# A minibinder for a blue copper protein from a Gemmatimonadales bacterium

A histidine set in a loop among proline, leucine and tyrosine side chains marks the site on this target, a blue (type 1) copper domain-containing protein from a Gemmatimonadales bacterium. Every structure and binding outcome below came from computation, not experiment.

Target sequence: MHLFVRTMGVAVALLGGATAMAEAQASHEVRLEADPKSGEYAFSPSTVIARPGDVLVFKLVNGAPHSVVFEARGLSPAARQALNASMPRRSADLSSPLLTENGAEYRITVPALPSGAYGFFCLPHRAYDMRGELQVR

Starting minibinder, 71 residues: GIEKLLEELERVLSSKNKDFKEARELLKLAKEELKKSGLPPFDIPDEEEYEEDDEDVYKQYFEYVKAVISQ

Predicted complex (target, then binder):
């Protein structure tokens, strides 16, 4: 089982009239980090540009447990419902489970959302400015 | 120590009439113990921010402390 992160897989049968559109969904890795020396906590990258159907792969790389929580303020009811439906094994509304082991991954398929910015943060590290933004296009 | 705080927190969160004020106080103490031990701290949101899902939030912080001290 691989990500099959066919960043932009192209069908070989293009001469047979295959479309030029990229059919593979993009995969975007977001690392969940803590720097023990500085005490900084971060999503890397902190801004993710993605389209509906793309996969966000949040990966805990070291330093501390983390979670991913989408900011509820300003979401329409439909957007909130769509984000919740895209989040497996939610611990609470708009909230991932806590990731505790190095290498743990949490995957979200970007749902159909109006284009725009959707903020997220790590709940235990919100006051340490551990936040990011999903920009849907 | 932190182990006793975790035992008390587990007791509070396992009770039928969960005292979330006590849970929050225990978590504040655990946060300070993590800081003193050089372990990654957490921040507890103000009560007014999480009234509807308070139990799940406190359980997540309980799991955080467990994970950090078992590493």
């Amino acid at each position: 089982m691989h990500l099959f992160v066919r960043t932009m897989g192209v069908a070989v049968a293009l001469l047979g009239g295959a479309t030029a559109m990229a059919e593979a969904q993009a995969s975007h890795e977001v690392r969940l980090e803590a720097d023990p020396k500085s005490g900084e906590y971060a999503f890397s990258p902190s801004t993710v540009i993605a389209r509906p159907g793309d996969v966000l792969v949040f990966k805990l790389v070291n330093g501390a447990p983390h979670s991913v929580v989408f900011e509820a303020r300003g979401l329409s009811p439909a957007a909130r419902q769509a984000l919740n439906a895209s989040m497996p094994r939610r611990s609470a509304d708009l909230s991932s489970p806590l990731l505790t082991e190095n290498g743990a991954e949490y995957r979200i398929t970007v749902p159909a959302l109006p284009s725009g910015a959707y903020g997220f943060f790590c709940l235990p590290h919100r006051a340490y400015d551990m936040r990011g933004e999903l920009q849907v296009r | 120590g932190i182990e006793k705080l975790l035992e008390e927190l587990e007791r509070v969160l396992s009770s039928k009439n969960k005292d979330f004020k006590e849970a929050r106080e225990l978590l504040k103490l655990a946060k300070e113990e993590l800081k003193k031990s050089g372990l990654p701290p957490f921040d507890i949101p103000d009560e007014e921010e999480y009234e509807e899902d308070d139990e799940d939030v406190y359980k997540q912080y309980f799991e955080y402390v467990k994970a950090v001290i078992s590493q």

The binder met the site mainly with a long loop and its third helix. In the loop, its Pro41 and Asp43 made backbone hydrogen bonds to the target's His125 and Pro124, respectively. From the helix, its Tyr64 hydrogen-bonded to that same histidine. Each mutant was made from the current lead, the best design up to that point, and compared with it. Swapped residues always belong to the binder.

## The third helix at Leu98 and Leu123

The first mutant had phenylalanine in place of Glu52, a loop residue with no steady target contact, and methionine in place of Gln60, which hydrogen-bonded to the target's Ser67 and Ser91 and lay against Leu98. Its predicted hold was firmer than the starting design's, and it became the current lead. Met60 gave up the hydrogen bonds but reached across the target's Leu98, Leu123 and Pro124, while the binder's Tyr61 stopped packing against Leu123. Phe52 found no steady partner. A nonpolar side chain plausibly suited this greasy patch, though neither swap was tested alone.

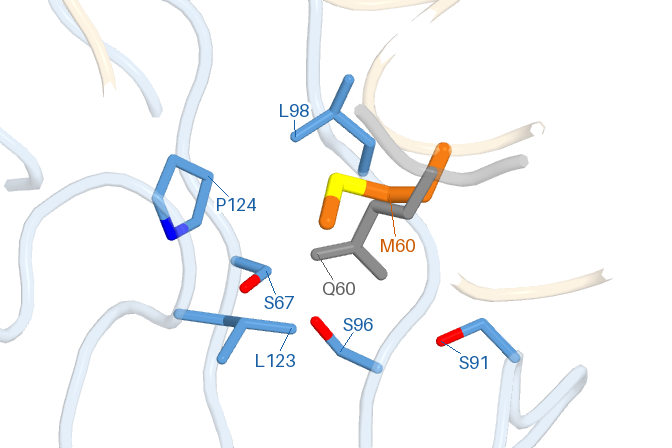
Methionine in place of Gln60 near the target's Ser67, Ser91, Leu98, Leu123 and Pro124, with the old side chain gray, the new one orange and target residues blue. Each close-up shows one of several predicted models, with close polar atoms joined by dashes; only those that persist from model to model count as bonds in the text.

## The long loop and its surroundings

Next came valine in place of Pro41, which had rested on the target's Tyr128 and bonded through its backbone to His125. The swap was predicted to benefit binding and was carried forward. Val41 kept both contacts and added packing and a backbone hydrogen bond with the target's Tyr41, while the binder's Phe42 gained a backbone bond to Tyr128. Valine has the backbone NH that proline lacks, which probably helped the loop pair with the target.

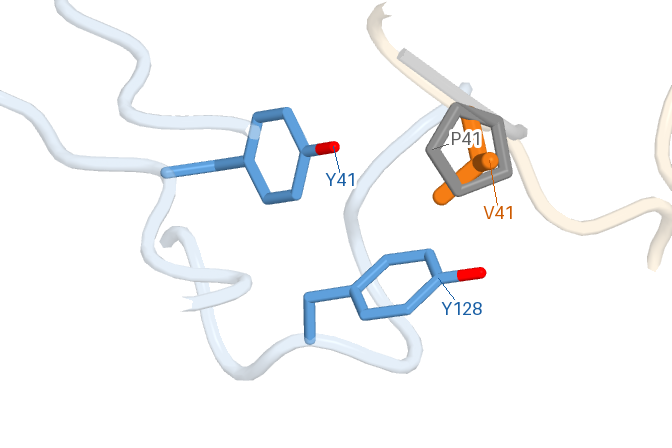
Valine in place of Pro41, beside the target's Tyr41 and Tyr128.

One mutant combined glutamate in place of Phe42, backbone-bonded to the target's Tyr128, with glutamine in place of Val68, a helix residue resting on the target's Pro65. Predicted binding went down sharply, and no reliable complex emerged. Both swaps made nonpolar positions polar, and either could have been responsible.

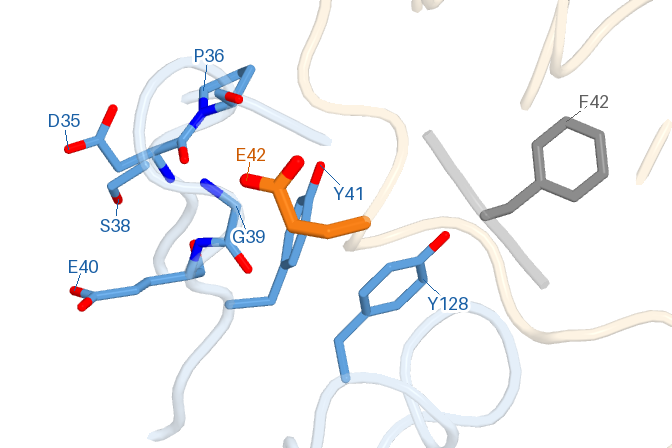
Glutamate in place of Phe42, overlaid on the earlier pose near the target's Pro36, Glu40, Tyr41 and Tyr128.

Aspartate went in place of Glu49, a loop residue with no lasting target contact. This likely left complex formation about the same, and the current lead stayed. Asp49 only grazed the target's Arg126, so shortening an acid at the rim seemed to matter little.

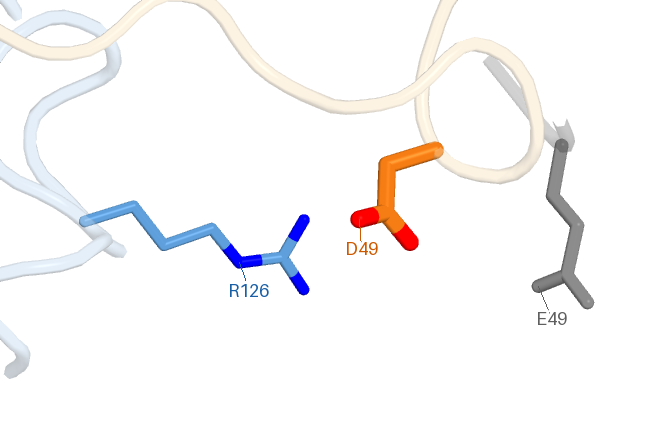
Aspartate in place of Glu49 near the target's Arg126, with the old binder overlaid on the new pose.

Glutamate was tried in place of Gly38, which brushed the target's Pro36. Against the current lead, the modelled hold was looser, and the swap was dropped. Glu38 made only glancing contact with the target's Pro36 and Lys37, and the binder's Phe42 lost its backbone bond to Tyr128. Glycine may have allowed a loop shape that glutamate could not easily adopt.

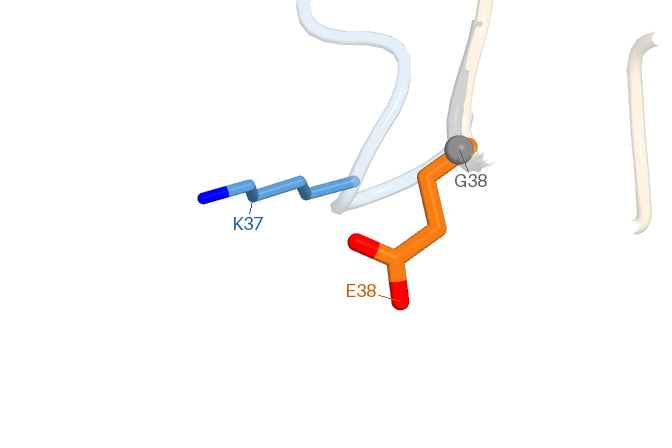
Glutamate in place of Gly38, near the target's Lys37.

A triple mutant had phenylalanine in place of Val41, histidine in place of Asp43 and isoleucine in place of Glu63. Val41 had engaged the target's Tyr41, His125 and Tyr128; Asp43 had paired backbones with Pro124 and lain against Ala127 and Tyr128; Glu63, on the helix, had skimmed Leu98. The set was predicted to be strongly detrimental, and the binder could not be placed reliably. The rings may have crowded the closely paired loop, but the helix swap could also have contributed.

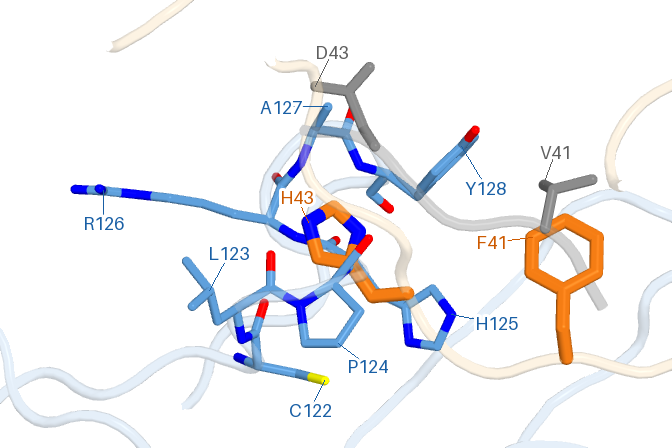
Phenylalanine in place of Val41 and histidine in place of Asp43, overlaid on the earlier pose along the target's Cys122 to Tyr128.

Tyrosine in place of Leu39 was paired with phenylalanine in place of Glu63. The old residues had only light contact with the target's Pro36 and Leu98, respectively. Computed binding fell steeply, with no dependable pose. Such faint contacts did not explain the loss, which may have involved the binder's own shape.

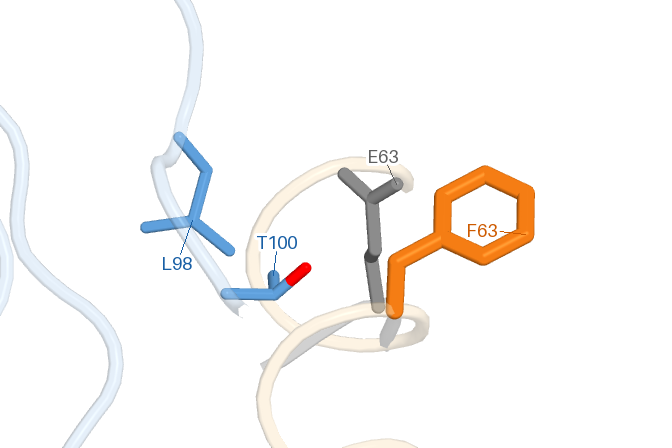
Phenylalanine in place of Glu63, overlaid on the earlier pose near the target's Leu98 and Thr100.

Another mutant carried methionine in place of Val41, which sat against the target's Tyr41 and Tyr128, and lysine in place of Val68, which sat on Pro65. The pair likely disfavored complex formation heavily, and modelling settled on no convincing arrangement. A longer side chain might have disturbed the loop, or a charge might have been unwelcome against proline.

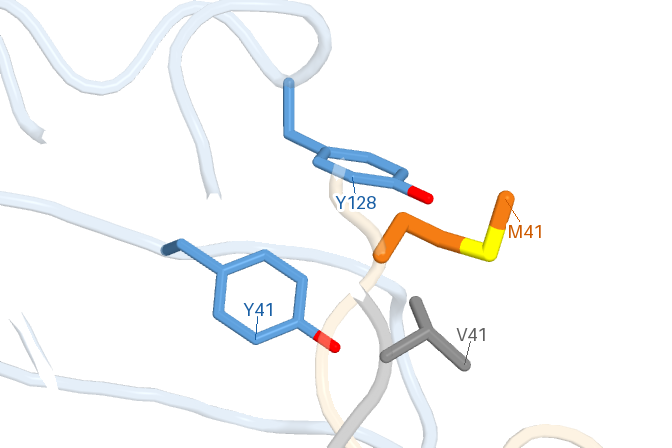
Methionine in place of Val41, overlaid on the earlier pose beside the target's Tyr41 and Tyr128.

Leucine alone went in place of Pro40, which nestled against the target's Pro36, Gly63 and Ala64. The predicted hold was far looser than the current lead's. The binder shifted, leaving Leu40 without a steady partner. Its Phe42 moved onto the target's Ala34, Pro36 and Gly63, and Val41 lost its backbone bonds and its contact with Tyr128. Proline's compact, rigid ring probably kept the loop in register.

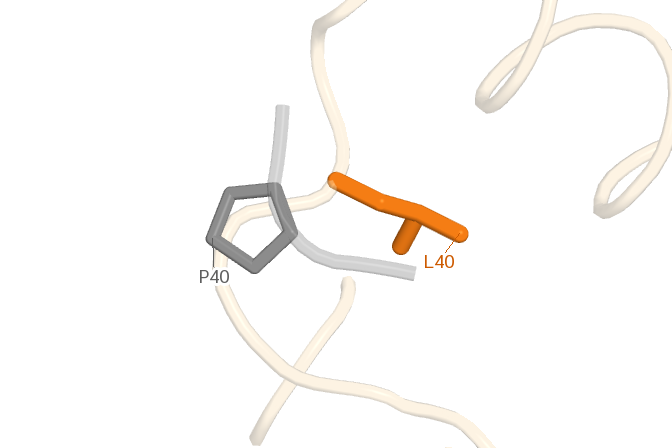
Leucine in place of Pro40, with the old binder overlaid on the new pose and no target residue near enough to draw.

## The helix face over Pro65 and Pro124, and nearby positions

Valine in place of Glu63, which grazed the target's Leu98, came with isoleucine in place of Ala67, which lay on Thr100. Together they were predicted to be very detrimental. Val63 still only grazed Leu98. Ile67 reached the target's Pro65 as well as Thr100, but the binder's Gln71 lost its hydrogen bond to the Thr100 backbone. Extra bulk may have displaced the helix end, or the two β-branched residues may have weakened the helix.

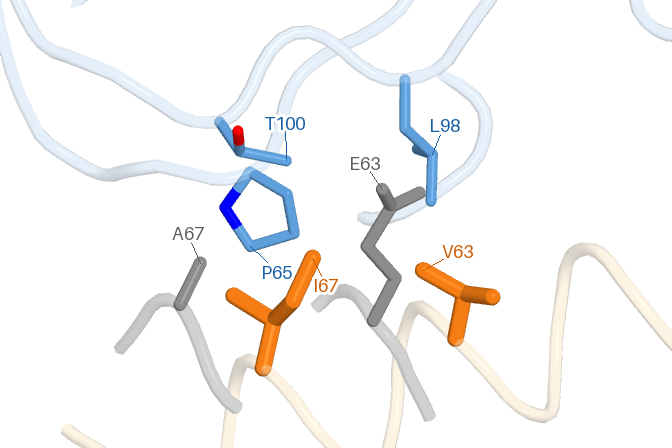
Isoleucine in place of Ala67 and valine in place of Glu63, near the target's Pro65, Leu98 and Thr100.

The next mutant had phenylalanine in place of Tyr61, arginine in place of Tyr64 and glycine in place of Ala67. Tyr61 had rested on the target's Pro124 and Ala67 on Thr100, while Tyr64 had fitted against Pro65, Pro124 and His125 and hydrogen-bonded to the histidine. Predicted binding dropped sharply, and no trustworthy pose remained. Losing the central aromatic ring was a plausible cause, though glycine also tends to loosen helices and Phe61 lacked a hydroxyl.

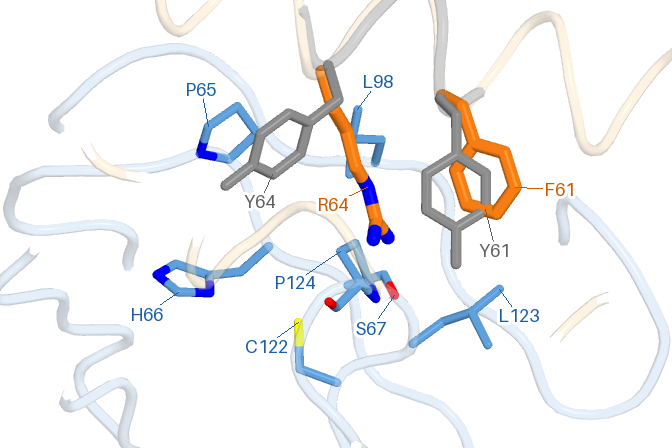
Arginine in place of Tyr64 and phenylalanine in place of Tyr61, overlaid on the earlier pose near the target's Pro65, Leu98, Leu123 and Pro124.

Valine in place of the loop's Pro45 was combined with methionine in place of Glu63. The originals had just brushed the target's Leu123 and Leu98, respectively. The pair likely disfavored complex formation strongly, leaving the binder's position unresolved. The contacts offered no explanation, although the proline may have stiffened the loop.

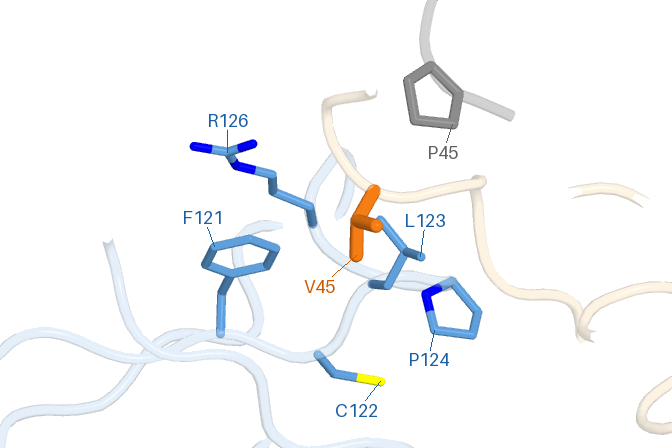
Valine in place of Pro45, overlaid on the earlier pose near the target's Leu123, Pro124 and Arg126.

Arginine went in place of Gly38, at the edge of the target's Pro36, and glycine in place of Tyr64, which spanned Pro65, Pro124 and His125. The computed hold was much looser than the current lead's, with no credible complex. Glycine removed both the ring and its hydrogen bond to the histidine. However, replacing Gly38 with glutamate had already hurt the prediction, so the blame could not go to position 64 alone.

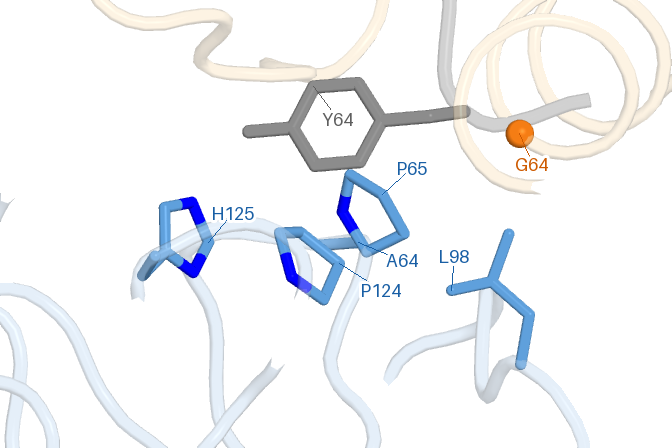
Glycine in place of Tyr64, among the target's Pro65, Leu98, Pro124 and His125.

## Position 60 and the leucine patch

Isoleucine in place of Lys31, a second-helix residue that skimmed the target's Tyr128, accompanied aspartate in place of Met60, which covered Leu98, Leu123 and Pro124. The combination was predicted to be severely detrimental and gave no reliable pose. Burying a carboxylate against leucines would be costly, which made Asp60 the likelier, though unproven, cause.

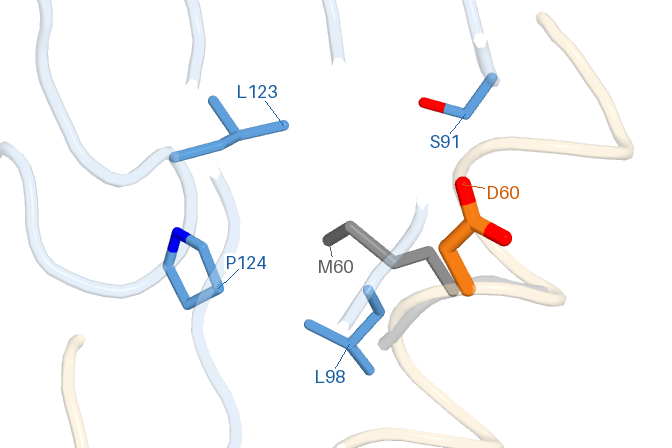
Aspartate in place of Met60, overlaid on the earlier pose near the target's Ser91, Leu98, Leu123 and Pro124.

Another triple mutant had phenylalanine in place of Tyr58, valine in place of Met60 and methionine in place of Val68. Tyr58 had no steady target contact, Met60 lay across the target's two leucines and Pro124, and Val68 met Pro65. Predicted binding went up, and this became the current lead. Phe58 stayed clear of the target, Met68 remained on Pro65, and Val60 touched Leu98 and Leu123 without reaching Pro124. The binder's Tyr61 now packed against Leu123 and hydrogen-bonded to its backbone, while Gln71 switched its hydrogen bond from the backbone of the target's Thr100 to that of Gly63. The smaller valine may have made room for Tyr61.

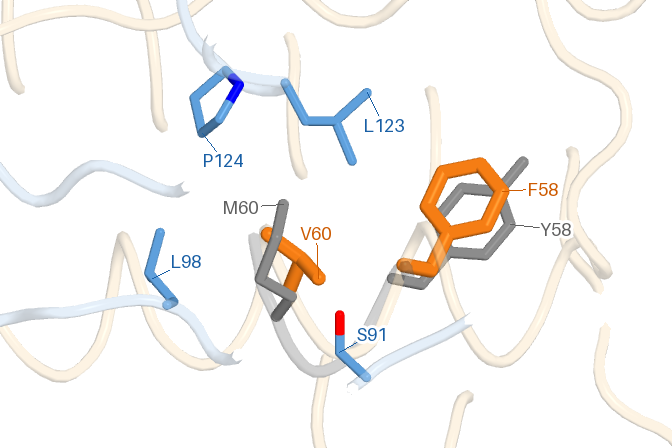
Valine in place of Met60 and phenylalanine in place of Tyr58, with the target's Ser91, Leu98, Leu123 and Pro124.

Methionine was then put back in place of Val60, which lay on the target's Leu98 and Leu123. This likely disfavored complex formation, and valine was kept. Met60 regained the target's Pro124 and the binder's Phe52 touched Leu123, but Tyr61 lost both its packing and its hydrogen bond there. This single swap isolated valine's advantage and suggested that the longer methionine competed with Tyr61 for space.

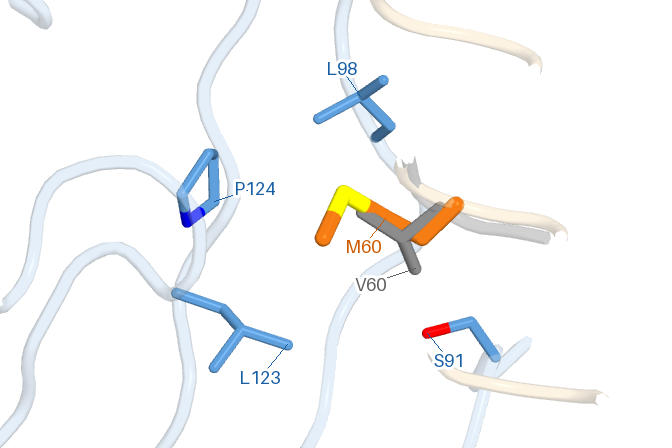
Methionine in place of Val60, near the target's Leu98, Leu123 and Pro124.

Methionine in place of Val60, on the same leucines, was also tried with alanine in place of Asp43 and glutamine in place of Glu63. Asp43 had been backbone-paired with the target's Pro124 and had touched Ala127 and Tyr128, while Glu63 had grazed Leu98 and Thr100. The predicted hold was far looser than the current lead's. Met60 again reached Pro124, and the binder's Tyr61 again lost Leu123, which Tyr50 now touched. Ala43 kept the backbone bond but lost Ala127, and Gln63 sat much as glutamate had. The drop exceeded that with methionine alone, suggesting that at least one of the two acids mattered.

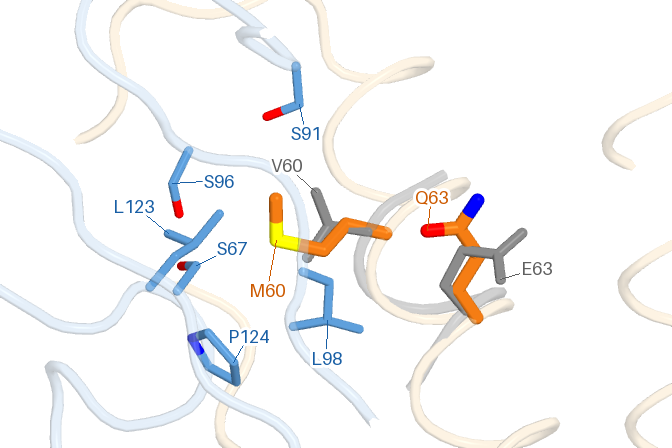
Methionine in place of Val60 and glutamine in place of Glu63, with the target's Ser91, Leu98, Leu123 and Pro124.

## The resulting complex

The best design carried Val41, Phe52, Phe58, Val60 and Met68. It was predicted to bind far better than the starting design, with a confidently modelled interface. In that model Phe52 lay against the target's Val69, Ala92 and Asp93, and the binder's Asp56 also touched Ala92.

Final sequence: GIEKLLEELERVLSSKNKDFKEARELLKLAKEELKKSGLPVFDIPDEEEYEFDDEDVFKVYFEYVKAMISQ

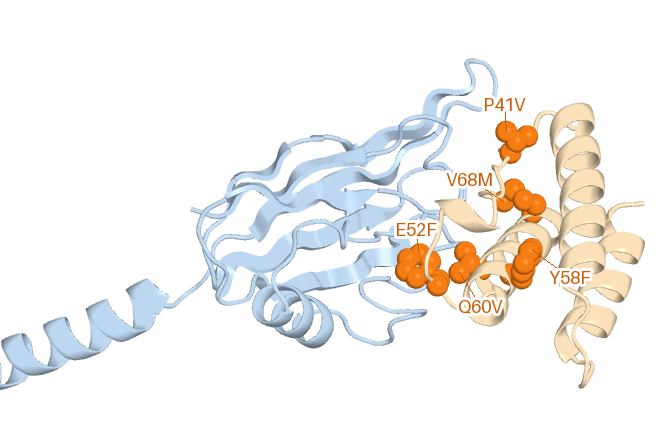
The whole final complex, with the target pale blue, the binder pale orange and side chains changed from the start as orange spheres.

## What the target wanted

The predictions favored a binder loop whose residues 41 to 43 made backbone hydrogen bonds to the target's Tyr41, Pro124, His125 and Tyr128. That went with glycine at binder position 38, proline at 40 and valine at 41. Phe42 and Asp43 appeared worth keeping, as did a compact side chain at 41, although that evidence came from combined swaps.

On the helix, the models favored a short nonpolar residue at 60 over the target's Leu98 and Leu123, leaving Tyr61 room to reach Leu123. The best design also kept Tyr64 against the target's Pro65, Pro124 and His125, a small alanine at 67 and a nonpolar residue at 68.

The predictions argued against replacing Gly38 or Pro40 and, less directly, against charge at 60, polar residues at 42 or 68, and losing the ring at 64. Every mutant lacking Glu63 was predicted to bind far worse, but each carried other swaps and the glutamate had little target contact, so keeping it was a precaution with no established cause.